Biochemist: The target is a response regulator receiver protein from Methanomicrobiaceae, and the binder is a nanobody, numbered here sequentially along its chain.
Target sequence: MSGDVERSADDPVKILIVEDDAIIAMDMEQVLNGKGYKVVGRVDRGEKALDAVEEKKPDIVLMDINIKGSLNGIDVAKMLLNDIHIKVIYVTAYSDVNMKEKAFETEPVGYLIKPVRETELIDMIRQATGGDS
Starting nanobody: QVQLVESGGGLVQAGGSLRLSCVVSGSISNRYVMGWYRQAPGKQRELVAAINARGIPAYVDSVKGRFTISKDNAKKTVYLQMNSLKPEDTADYFCNLLDFAVGTGGVWGQGTQVTVSS

In silico complex, binder last:
């Protein structure tokens, strides 16, 4: 079954992956491309994530919290709060309540705890782009 | 067309303070992030602090509690107030603008030198 992306093949949902584990990032990219999404980039550092959002204009950012560089994923998401058509889904190993509460101050559309099943990831993206949230 | 001009750098004793200014000329959207970066000799340029259009700041750990980023929308200026300066803060400081409505890559100023003597 081809992807269930609501947008046409000429305007696929664009995804930026922010993840410092190259194997995890590659796996997510392969899954997403196979489902009709367009992965516009993979970055492993917070400041590069801001650059990539500005340049590539993704619809969704898949955001690990613990990434290389000067800004963590929550810091990056804080910088992106003023752009309502860029949605953040956290994909992270952090499961504790305090970290989750801090993450939710950035108004994400989802929070997935690693390891993430393919179906969980795809369902979250569908809710973010085509559902009522 | 958008230009950034930094000022306020100089020589200061350890423990002292400086305030950097970044004046924006040209049109910017309401969807941006501005940041201060620094580059010490022989090192890569690194982020120091950032502020978005809503005024929400972020700081790297090494400057938290000592530096404050702020903006004045009327003057189209972003500031970096640097207190309790250390010799390790010695660097060229650069202002950067990412305008999410434009997406042509970031705009950089030419920098202002900060030297902190021990």
């Amino acid at each position: 079954m081809s992807g269930d992306v609501e947008r046409s093949a000429d305007d696929p949902v664009k995804i930026l992956i922010v993840e410092d584990d190259a194997i995890i990032a590659m796996d997510m990219e392969q899954v997403l491309n196979g489902k009709g999404y367009k992965v516009v980039g993979r970055v492993d550092r917070g400041e590069k994530a801001l650059d990539a959002v500005e340049e590539k204009k993704p619809d969704i950012v898949l955001m690990d919290i613990n990434i290389k560089g000067s800004l963590n994923g929550i810091d990056v998401a804080k910088m992106l709060l003023n752009d309502i058509h860029i949605k953040v889904i956290y994909v992270t190993a952090y499961s504790d309540v305090n970290m989750k509460e801090k993450a939710f101050e950035t108004e994400p559309v989802g929070y997935l705890i690693k390891p993430v099943r393919e179906t969980e990831l795809i369902d979250m993206i569908r809710q973010a782009t085509g559902g009522d949230s | 067309q958008v230009q950034l001009v930094e000022s306020g750098g100089g020589l200061v004793q350890a423990g002292g303070s400086l305030r950097l200014s970044c004046v924006v000329s040209g049109s910017i959207s309401n969807r941006y992030v501005m940041g201060w970066y620094r580059q010490a000799p022989g090192k890569q340029r690194e982020l120091v602090a950032a502020i978005n259009a809503r005024g929400i700041p972020a700081y790297v750990d090494s400057v938290k509690g000592r530096f404050t980023i702020s903006k004045d929308n009327a003057k189209k200026t972003v500031y970096l107030q640097m207190n309790s300066l250390k010799p390790e803060d010695t660097a060229d400081y650069f202002c950067n603008l990412l305008d999410f409505a434009v997406g042509t890559g970031g705009v950089w100023g030419q920098g202002t030198q900060v030297t902190v003597s021990s």
Where does the nanobody sit, and how firm is the evidence?

Structural biologist: Everything here, structures and binding effects alike, is computed; nothing has been measured. Receiver domains typically take up a phosphoryl group from a partner histidine kinase. In the starting model, the nanobody covers target helix residues Leu50, Val53, Glu54, Lys78, Met79 and Leu80, plus loop residues Lys57, Ser70, Leu71, Asn82 and Asp83. CDR1 lies near Asp83, CDR2 runs along Lys78, Met79 and Asn82, and CDR3 reaches Leu50, Val53 and Glu54. The starting design is the first reference.

Biochemist: Begin in CDR2 with R54I, which swaps a long, charged side chain for a greasy one. What happens?

Structural biologist: The change is predicted to leave binding about the same, so the reference stays as it was. Arg54 rests against the target's Asn82, and Ile54 does too. The nanobody's Asn30 gains a backbone hydrogen bond to Asn82, with no clear benefit. Arginine's charge is probably not earning much here.

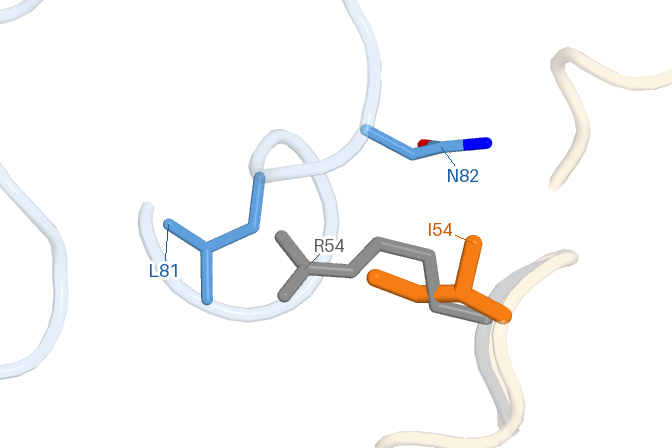
Close-up of R54I, with the old side chain in gray, the new one in orange and target residues Leu81 and Asn82 in blue. Here and below, any dashes link polar atoms that lie close in one sampled model; a bond that most other predictions lack is treated as absent in the text.

Biochemist: Next is R31N/F100A/G103R, one change in CDR1 and two in CDR3. How does the triple change fare?

Structural biologist: It is predicted to impair binding severely, and the reference is kept. In the reference, Arg31 forms a salt bridge with the target's Asp83. Phe100 lies against Val53, Glu54 and Leu80 and makes a backbone hydrogen bond to Lys57, while Gly103 makes one to Glu54. The variant has no reliable predicted placement, so its new contacts can't be read. Losing the large aromatic side chain at 100 likely hurts, but the three changes can't be separated.

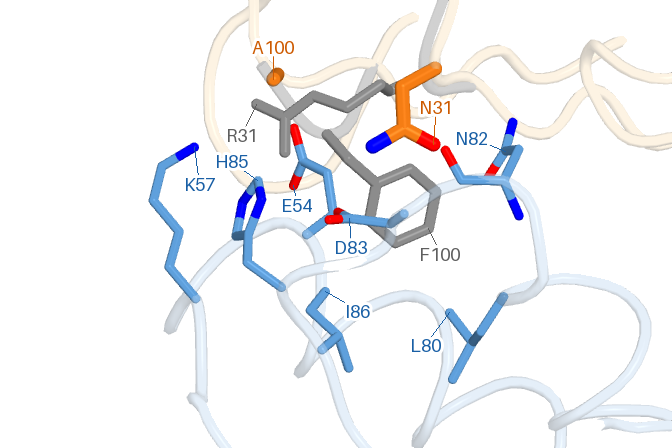
Close-up of F100A and R31N, with the variant laid onto the earlier design's pose, near target residues Glu54, Lys57, Leu80 and Asp83.

Biochemist: Now P57V/L98Y, pairing a CDR2 change with a CDR3 one. Does the larger, aromatic Tyr98 help?

Structural biologist: The pair is far inferior by the score, so the reference stands. Leu98 sits against the target's Leu50 and Glu54, whereas Pro57 only grazes Met79. With both replaced, the model gives no trustworthy position for the nanobody. Tyrosine's bulk and polar hydroxyl may suit the Leu98 site poorly, though V57 could share the blame.

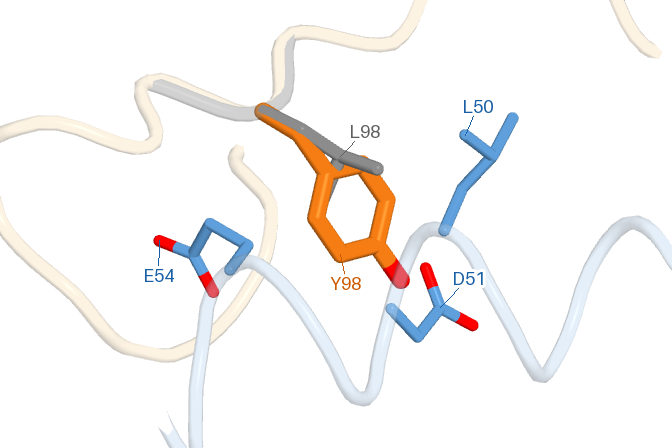
Close-up of L98Y, with the variant laid onto the earlier design's pose, near target residues Leu50, Asp51 and Glu54.

Biochemist: What about F100L/G103L, two changes in CDR3? Leucine at 100 at least stays hydrophobic.

Structural biologist: It is expected to reduce affinity by a large margin, and the reference doesn't move. Phe100 covers Val53, Glu54 and Leu80 on the target, and Gly103 bonds to Glu54 through its backbone. The variant's pose is too uncertain to show what replaces those contacts. Leucine has no aromatic ring, and at 103 it adds a side chain where glycine has none; either could matter.

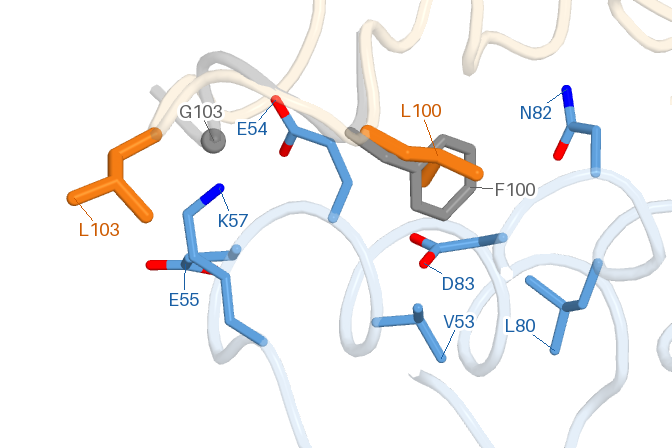
Close-up of F100L and G103L, with the variant laid onto the earlier design's pose, near target residues Val53, Glu54, Lys57 and Leu80.

Biochemist: Back to CDR2 for R54K, which keeps the positive charge but changes the side chain. Which way does it go?

Structural biologist: Lys54 is predicted to bind better than Arg54, and the design carrying it becomes the reference. The listed contact doesn't change: both side chains rest against the target's Asn82. The contacts therefore don't explain the gain.

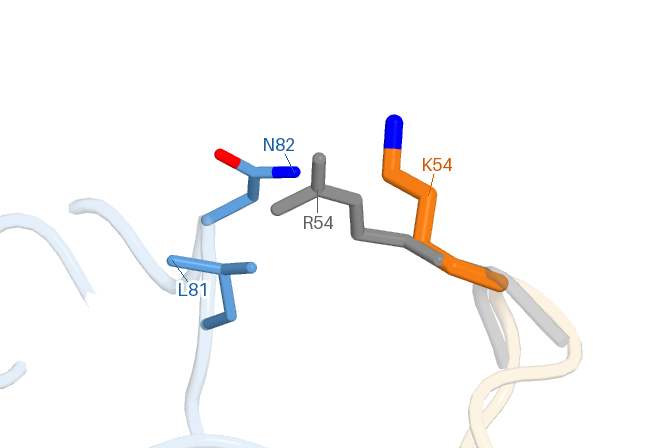
Close-up of R54K, with target residues Leu81 and Asn82.

Biochemist: The next step is A50V/L98I/D99G, with one change in CDR2 and two in CDR3. What is the result?

Structural biologist: The triple is predicted to weaken binding greatly, so the reference remains. Before the changes, Leu98 lies against the target's Leu50 and Glu54, while Ala50 and Asp99 make only slight contact, with Met79 and Glu54 respectively. Afterwards, no dependable interface is predicted. Three changes at once leave the cause open.

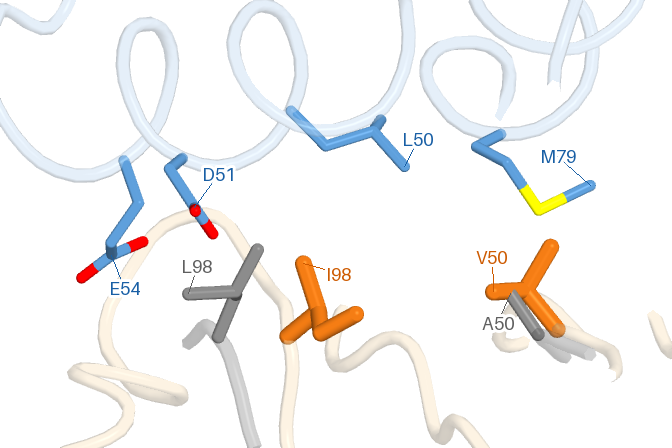
Close-up of L98I and A50V, with target residues Leu50, Asp51, Glu54 and Met79.

Biochemist: Then take L98I by itself. Leucine and isoleucine are the same size and equally greasy, so does it matter?

Structural biologist: It does: this single change is predicted to bind far worse, and Leu98 stays in the reference. Ile98 still touches the target's Leu50 and Glu54, just as Leu98 does, so the contact list doesn't account for the drop. Isoleucine branches closer to the backbone, and that difference in shape may be what the site tolerates poorly.

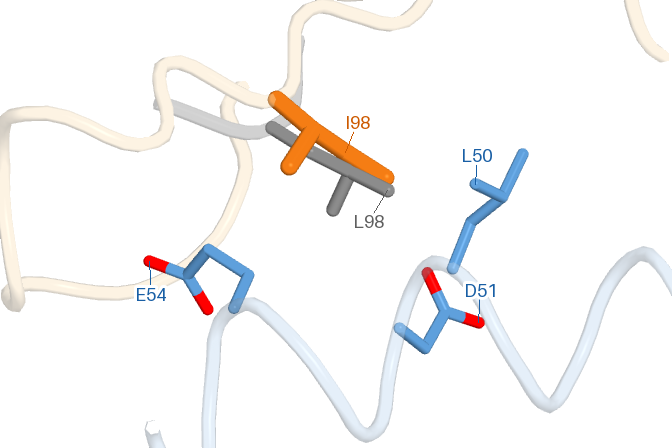
Close-up of L98I, with target residues Leu50, Asp51 and Glu54.

Biochemist: Consider L98W/T104S, both in CDR3. Tryptophan is much larger than leucine, and serine is slightly smaller than threonine. What does the pair do?

Structural biologist: It is predicted to improve binding, and the pair enters the reference. Trp98 keeps Leu98's contacts with the target's Leu50 and Glu54 and adds a hydrogen bond to Asp51. Ser104 keeps the backbone hydrogen bond to Glu54 and adds a second hydrogen bond to that residue. Nearby, Leu47 and Asp99 gain backbone hydrogen bonds to Ser70 and Glu54, Gly105 loses its own to Glu54, and Ala58 moves from Met79 to Asp75. Tryptophan's mix of broad surface and one polar group plausibly suits a greasy patch beside acids, but the pair isn't split.

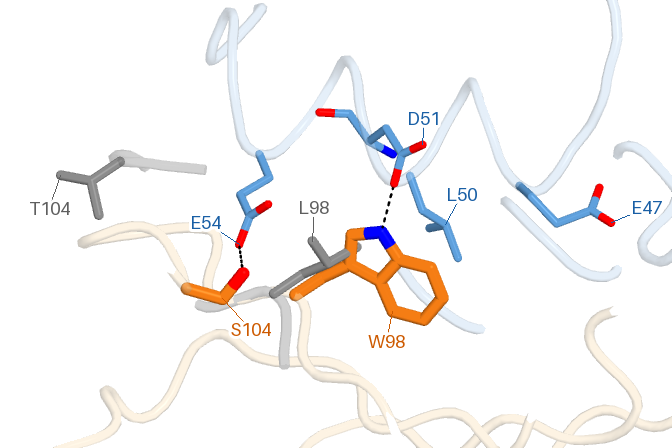
Close-up of L98W and T104S, with target residues Glu47, Leu50, Asp51 and Glu54.

Biochemist: Now R31K/I51V/W98S, which touches all three CDRs. Where does that land?

Structural biologist: Far inferior by the score; the reference is unchanged. Arg31 contacts the target's Asp83, Ile51 lightly touches Met79, and Trp98 covers Leu50 and Glu54 while bonding to Asp51. The variant yields no believable docked arrangement. Serine is too small to replace tryptophan's surface, a likely contributor, though the other two changes aren't ruled out.

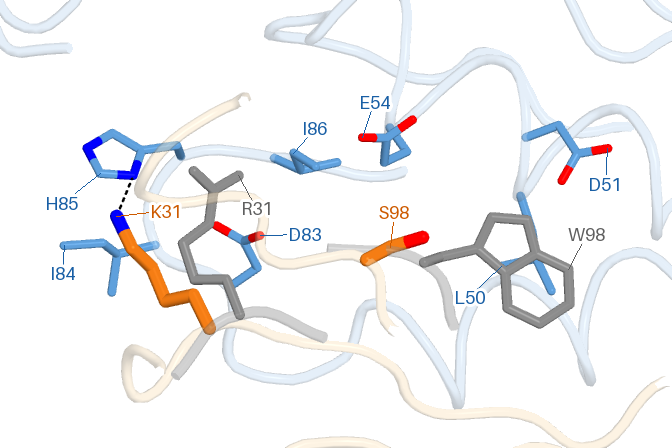
Close-up of R31K and W98S, with target residues Leu50, Asp51, Glu54 and Asp83.

Biochemist: R31Q alone, in CDR1, trades a charged side chain for a neutral polar one. How is it predicted to behave?

Structural biologist: It is expected to reduce affinity sharply, so Arg31 stays. In the reference, Arg31 rests against the target's Asp83; with Gln31, the predicted pose is no longer reliable. Removing a positive charge beside an acid is a reasonable suspect.

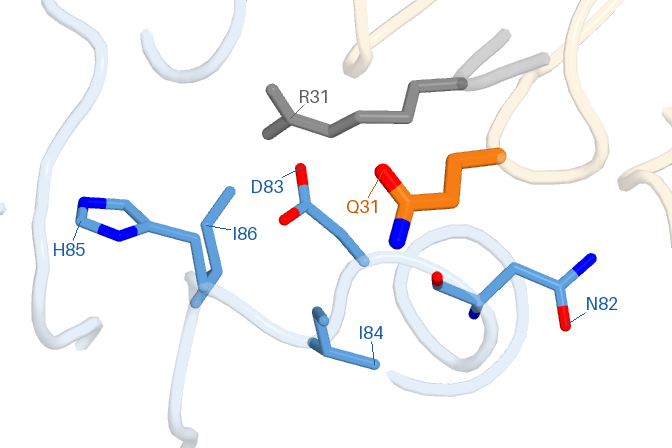
Close-up of R31Q, with target residues Asn82, Asp83 and Ile84.

Biochemist: The same R31Q returns with P57T in CDR2 and L97N in CDR3. Do the companions alter the picture?

Structural biologist: They do. R31Q/P57T/L97N is predicted to strengthen binding, and all three changes join the reference. Gln31 now hydrogen-bonds to the backbone of the target's Asp83 and rests on Ile84. Thr57 makes a backbone hydrogen bond to Lys78, where Pro57 made only light contact. Asn97, like Leu97, just brushes Glu54. Elsewhere, Tyr32 gains a backbone hydrogen bond to Asn82, and Asn52 gains bonds to the backbones of Met79 and Leu81. Proline lacks the backbone N–H that threonine has, which may help at 57. Still, the contacts don't show why Gln31 fails alone yet is accepted here.

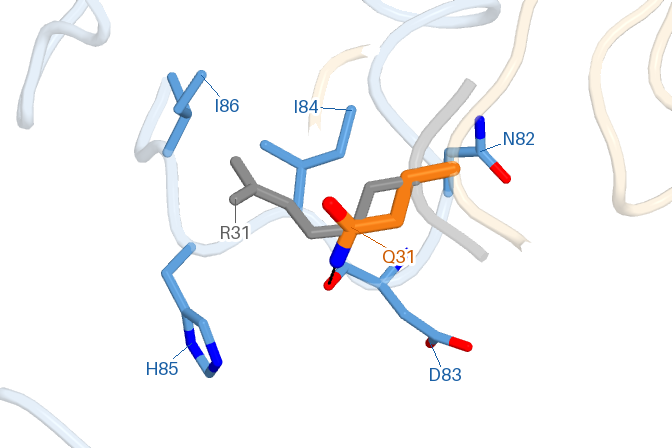
Close-up of R31Q, with target residues Asn82, Asp83 and Ile84.

Biochemist: Next, Y32L/K54E/A101S. It alters CDR1, CDR2 and CDR3, and reverses the charge at 54. What follows?

Structural biologist: The set is predicted to impair binding badly, and the reference holds. There, Lys54 rests against the target's Asn82 and forms a salt bridge with Asp83, Tyr32 makes its backbone bond to Asn82, and Ala101 only skims Lys57. No secure pose emerges for the variant. Glu54 would put a negative charge near the acidic Asp83, probably repelling it, but the changes are not tested apart.

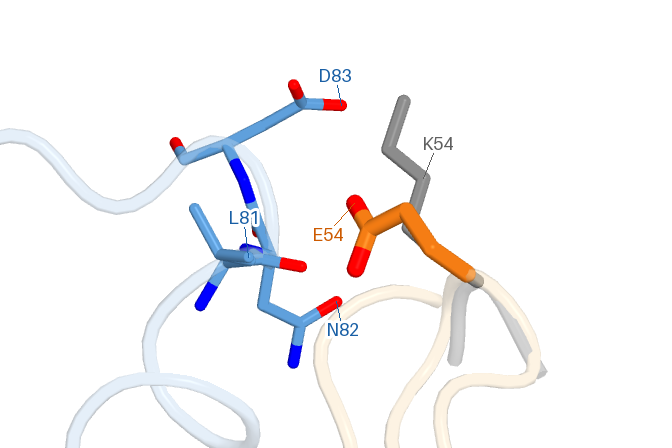
Close-up of K54E, with the variant laid onto the earlier design's pose, near target residues Leu81, Asn82 and Asp83.

Biochemist: Y32L appears again, now with S104T, which restores the original CDR3 residue. Does this pair hold up?

Structural biologist: It is predicted to bind worse, though not drastically, and the reference is retained. Leu32 has no lasting contact with the target, and Thr104 loses Ser104's hydrogen bond to Glu54. Asn52 also loses its bonds to the backbones of Met79 and Leu81, and Lys54 its salt bridge with Asp83. Gln31 touching Asp83 and a Gly105 backbone bond to Glu54 don't make up for this. Fewer polar contacts fit the decline, without showing which change is responsible.

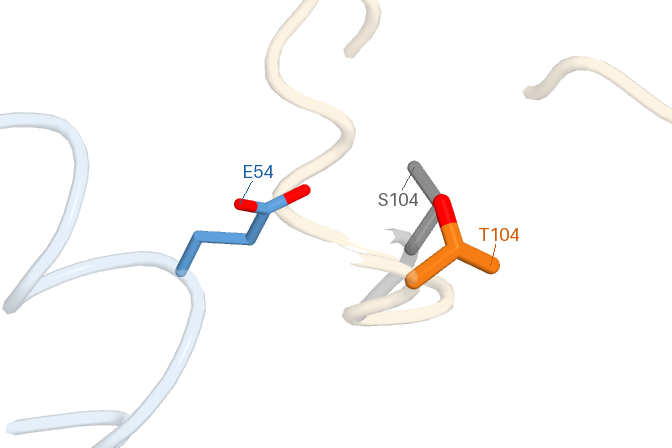
Close-up of S104T, with target residue Glu54.

Biochemist: N52F is a single CDR2 change, from a small polar side chain to a large aromatic one. How does it score?

Structural biologist: It is predicted to weaken binding drastically, so Asn52 remains. Asn52's side chain hydrogen-bonds to the backbones of the target's Lys78, Met79 and Leu81, and also lies against Met79 and Asn82. The Phe52 variant has no credible predicted pose. Phenylalanine's side chain can't form those hydrogen bonds and is much bulkier, which likely explains the loss.

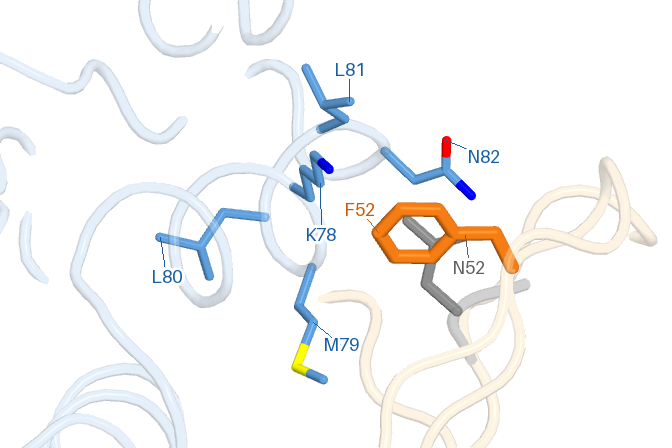
Close-up of N52F, with target residues Lys78, Met79, Leu80, Leu81 and Asn82.

Biochemist: What of Y32F/D99G, where CDR1 loses a hydroxyl and CDR3 loses an acidic side chain?

Structural biologist: The double change is expected to reduce affinity heavily, and the reference stays put. Tyr32 and Asp99 both reach the target through backbone hydrogen bonds, to Asn82 and Glu54, and both bonds vanish. The whole nanobody shifts, also costing Gln31 its contacts with Asp83 and Ile84, and Leu47 its contact with Glu47. Glycine's added flexibility may unsettle CDR3, but Phe32 could contribute too.

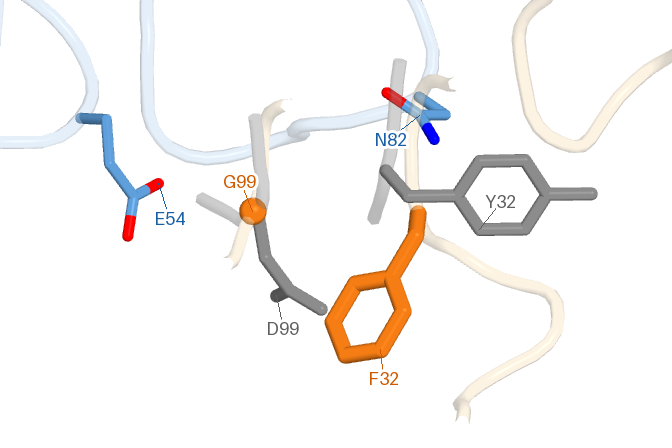
Close-up of D99G and Y32F, with target residues Glu54 and Asn82.

Biochemist: And G103K, a single CDR3 change that puts a long, charged side chain where there was none?

Structural biologist: It is inferior by the score, by a plain margin, so Gly103 is kept. Gly103 lightly touches the target's Glu54; Lys103 instead comes near Glu55 and Lys57. The added bulk, and a positive charge close to Lys57, may both be unwelcome.

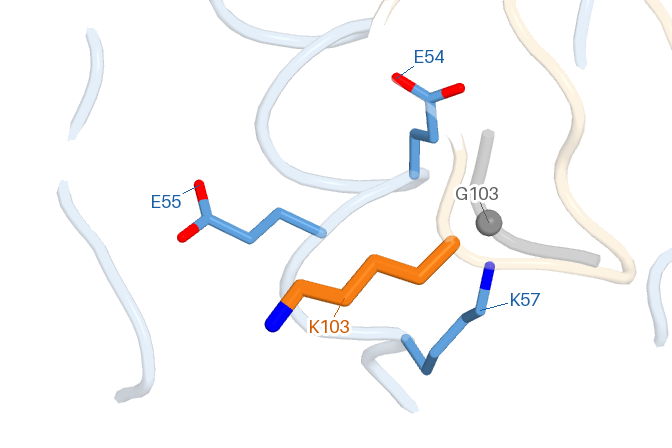
Close-up of G103K, with target residues Glu54, Glu55 and Lys57.

Biochemist: Which design stands as the overall best?

Structural biologist: The one carrying R31Q/R54K/P57T/L97N/L98W/T104S. It is predicted to bind far better than the starting design, with a confident modelled interface.
Final nanobody: QVQLVESGGGLVQAGGSLRLSCVVSGSISNQYVMGWYRQAPGKQRELVAAINAKGITAYVDSVKGRFTISKDNAKKTVYLQMNSLKPEDTADYFCNNWDFAVGSGGVWGQGTQVTVSS

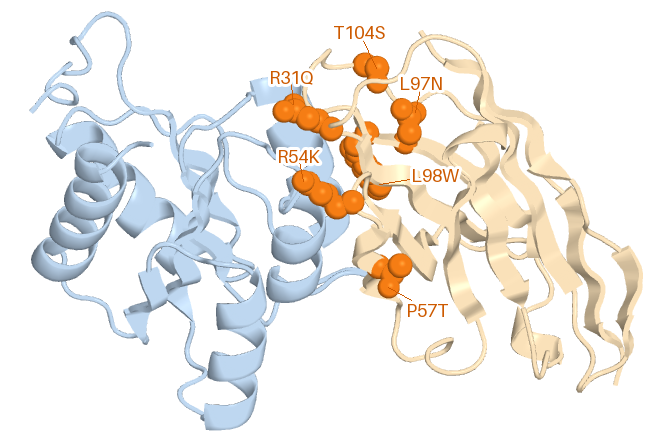
The whole final complex, with the target in pale blue, the nanobody in pale orange and the side chains that differ from the start as orange spheres.

Biochemist: So what does this target want from a binder?

Structural biologist: The predictions favor a large hydrophobic anchor in CDR3. Phe100 lies against the target's Leu50, Val53, Glu54, Leu80 and Ile84, and both sets of changes that replaced it fail badly, though always with other changes. At 98, tryptophan looks best, though it arrived with Ser104; isoleucine alone is clearly disfavored, and tyrosine and serine fail in combinations. Ser104 offers a small polar group to Glu54.

In CDR2, keep Asn52, whose side chain bonds to the target's backbone; phenylalanine there is strongly disfavored. At 54, lysine beats arginine, isoleucine merely matches arginine, and an acid near Asp83 looks risky. Thr57 adds a backbone bond to Lys78, but its own share of the gain is unknown.

In CDR1, Gln31 is favored only alongside Thr57 and Asn97, so position 31 should be judged in context. Tyr32 is best left alone, with the caution that it was never changed by itself. Finally, keep Gly103 free of a side chain: lysine alone is predicted to hurt, and arginine and leucine appear only in failed combinations.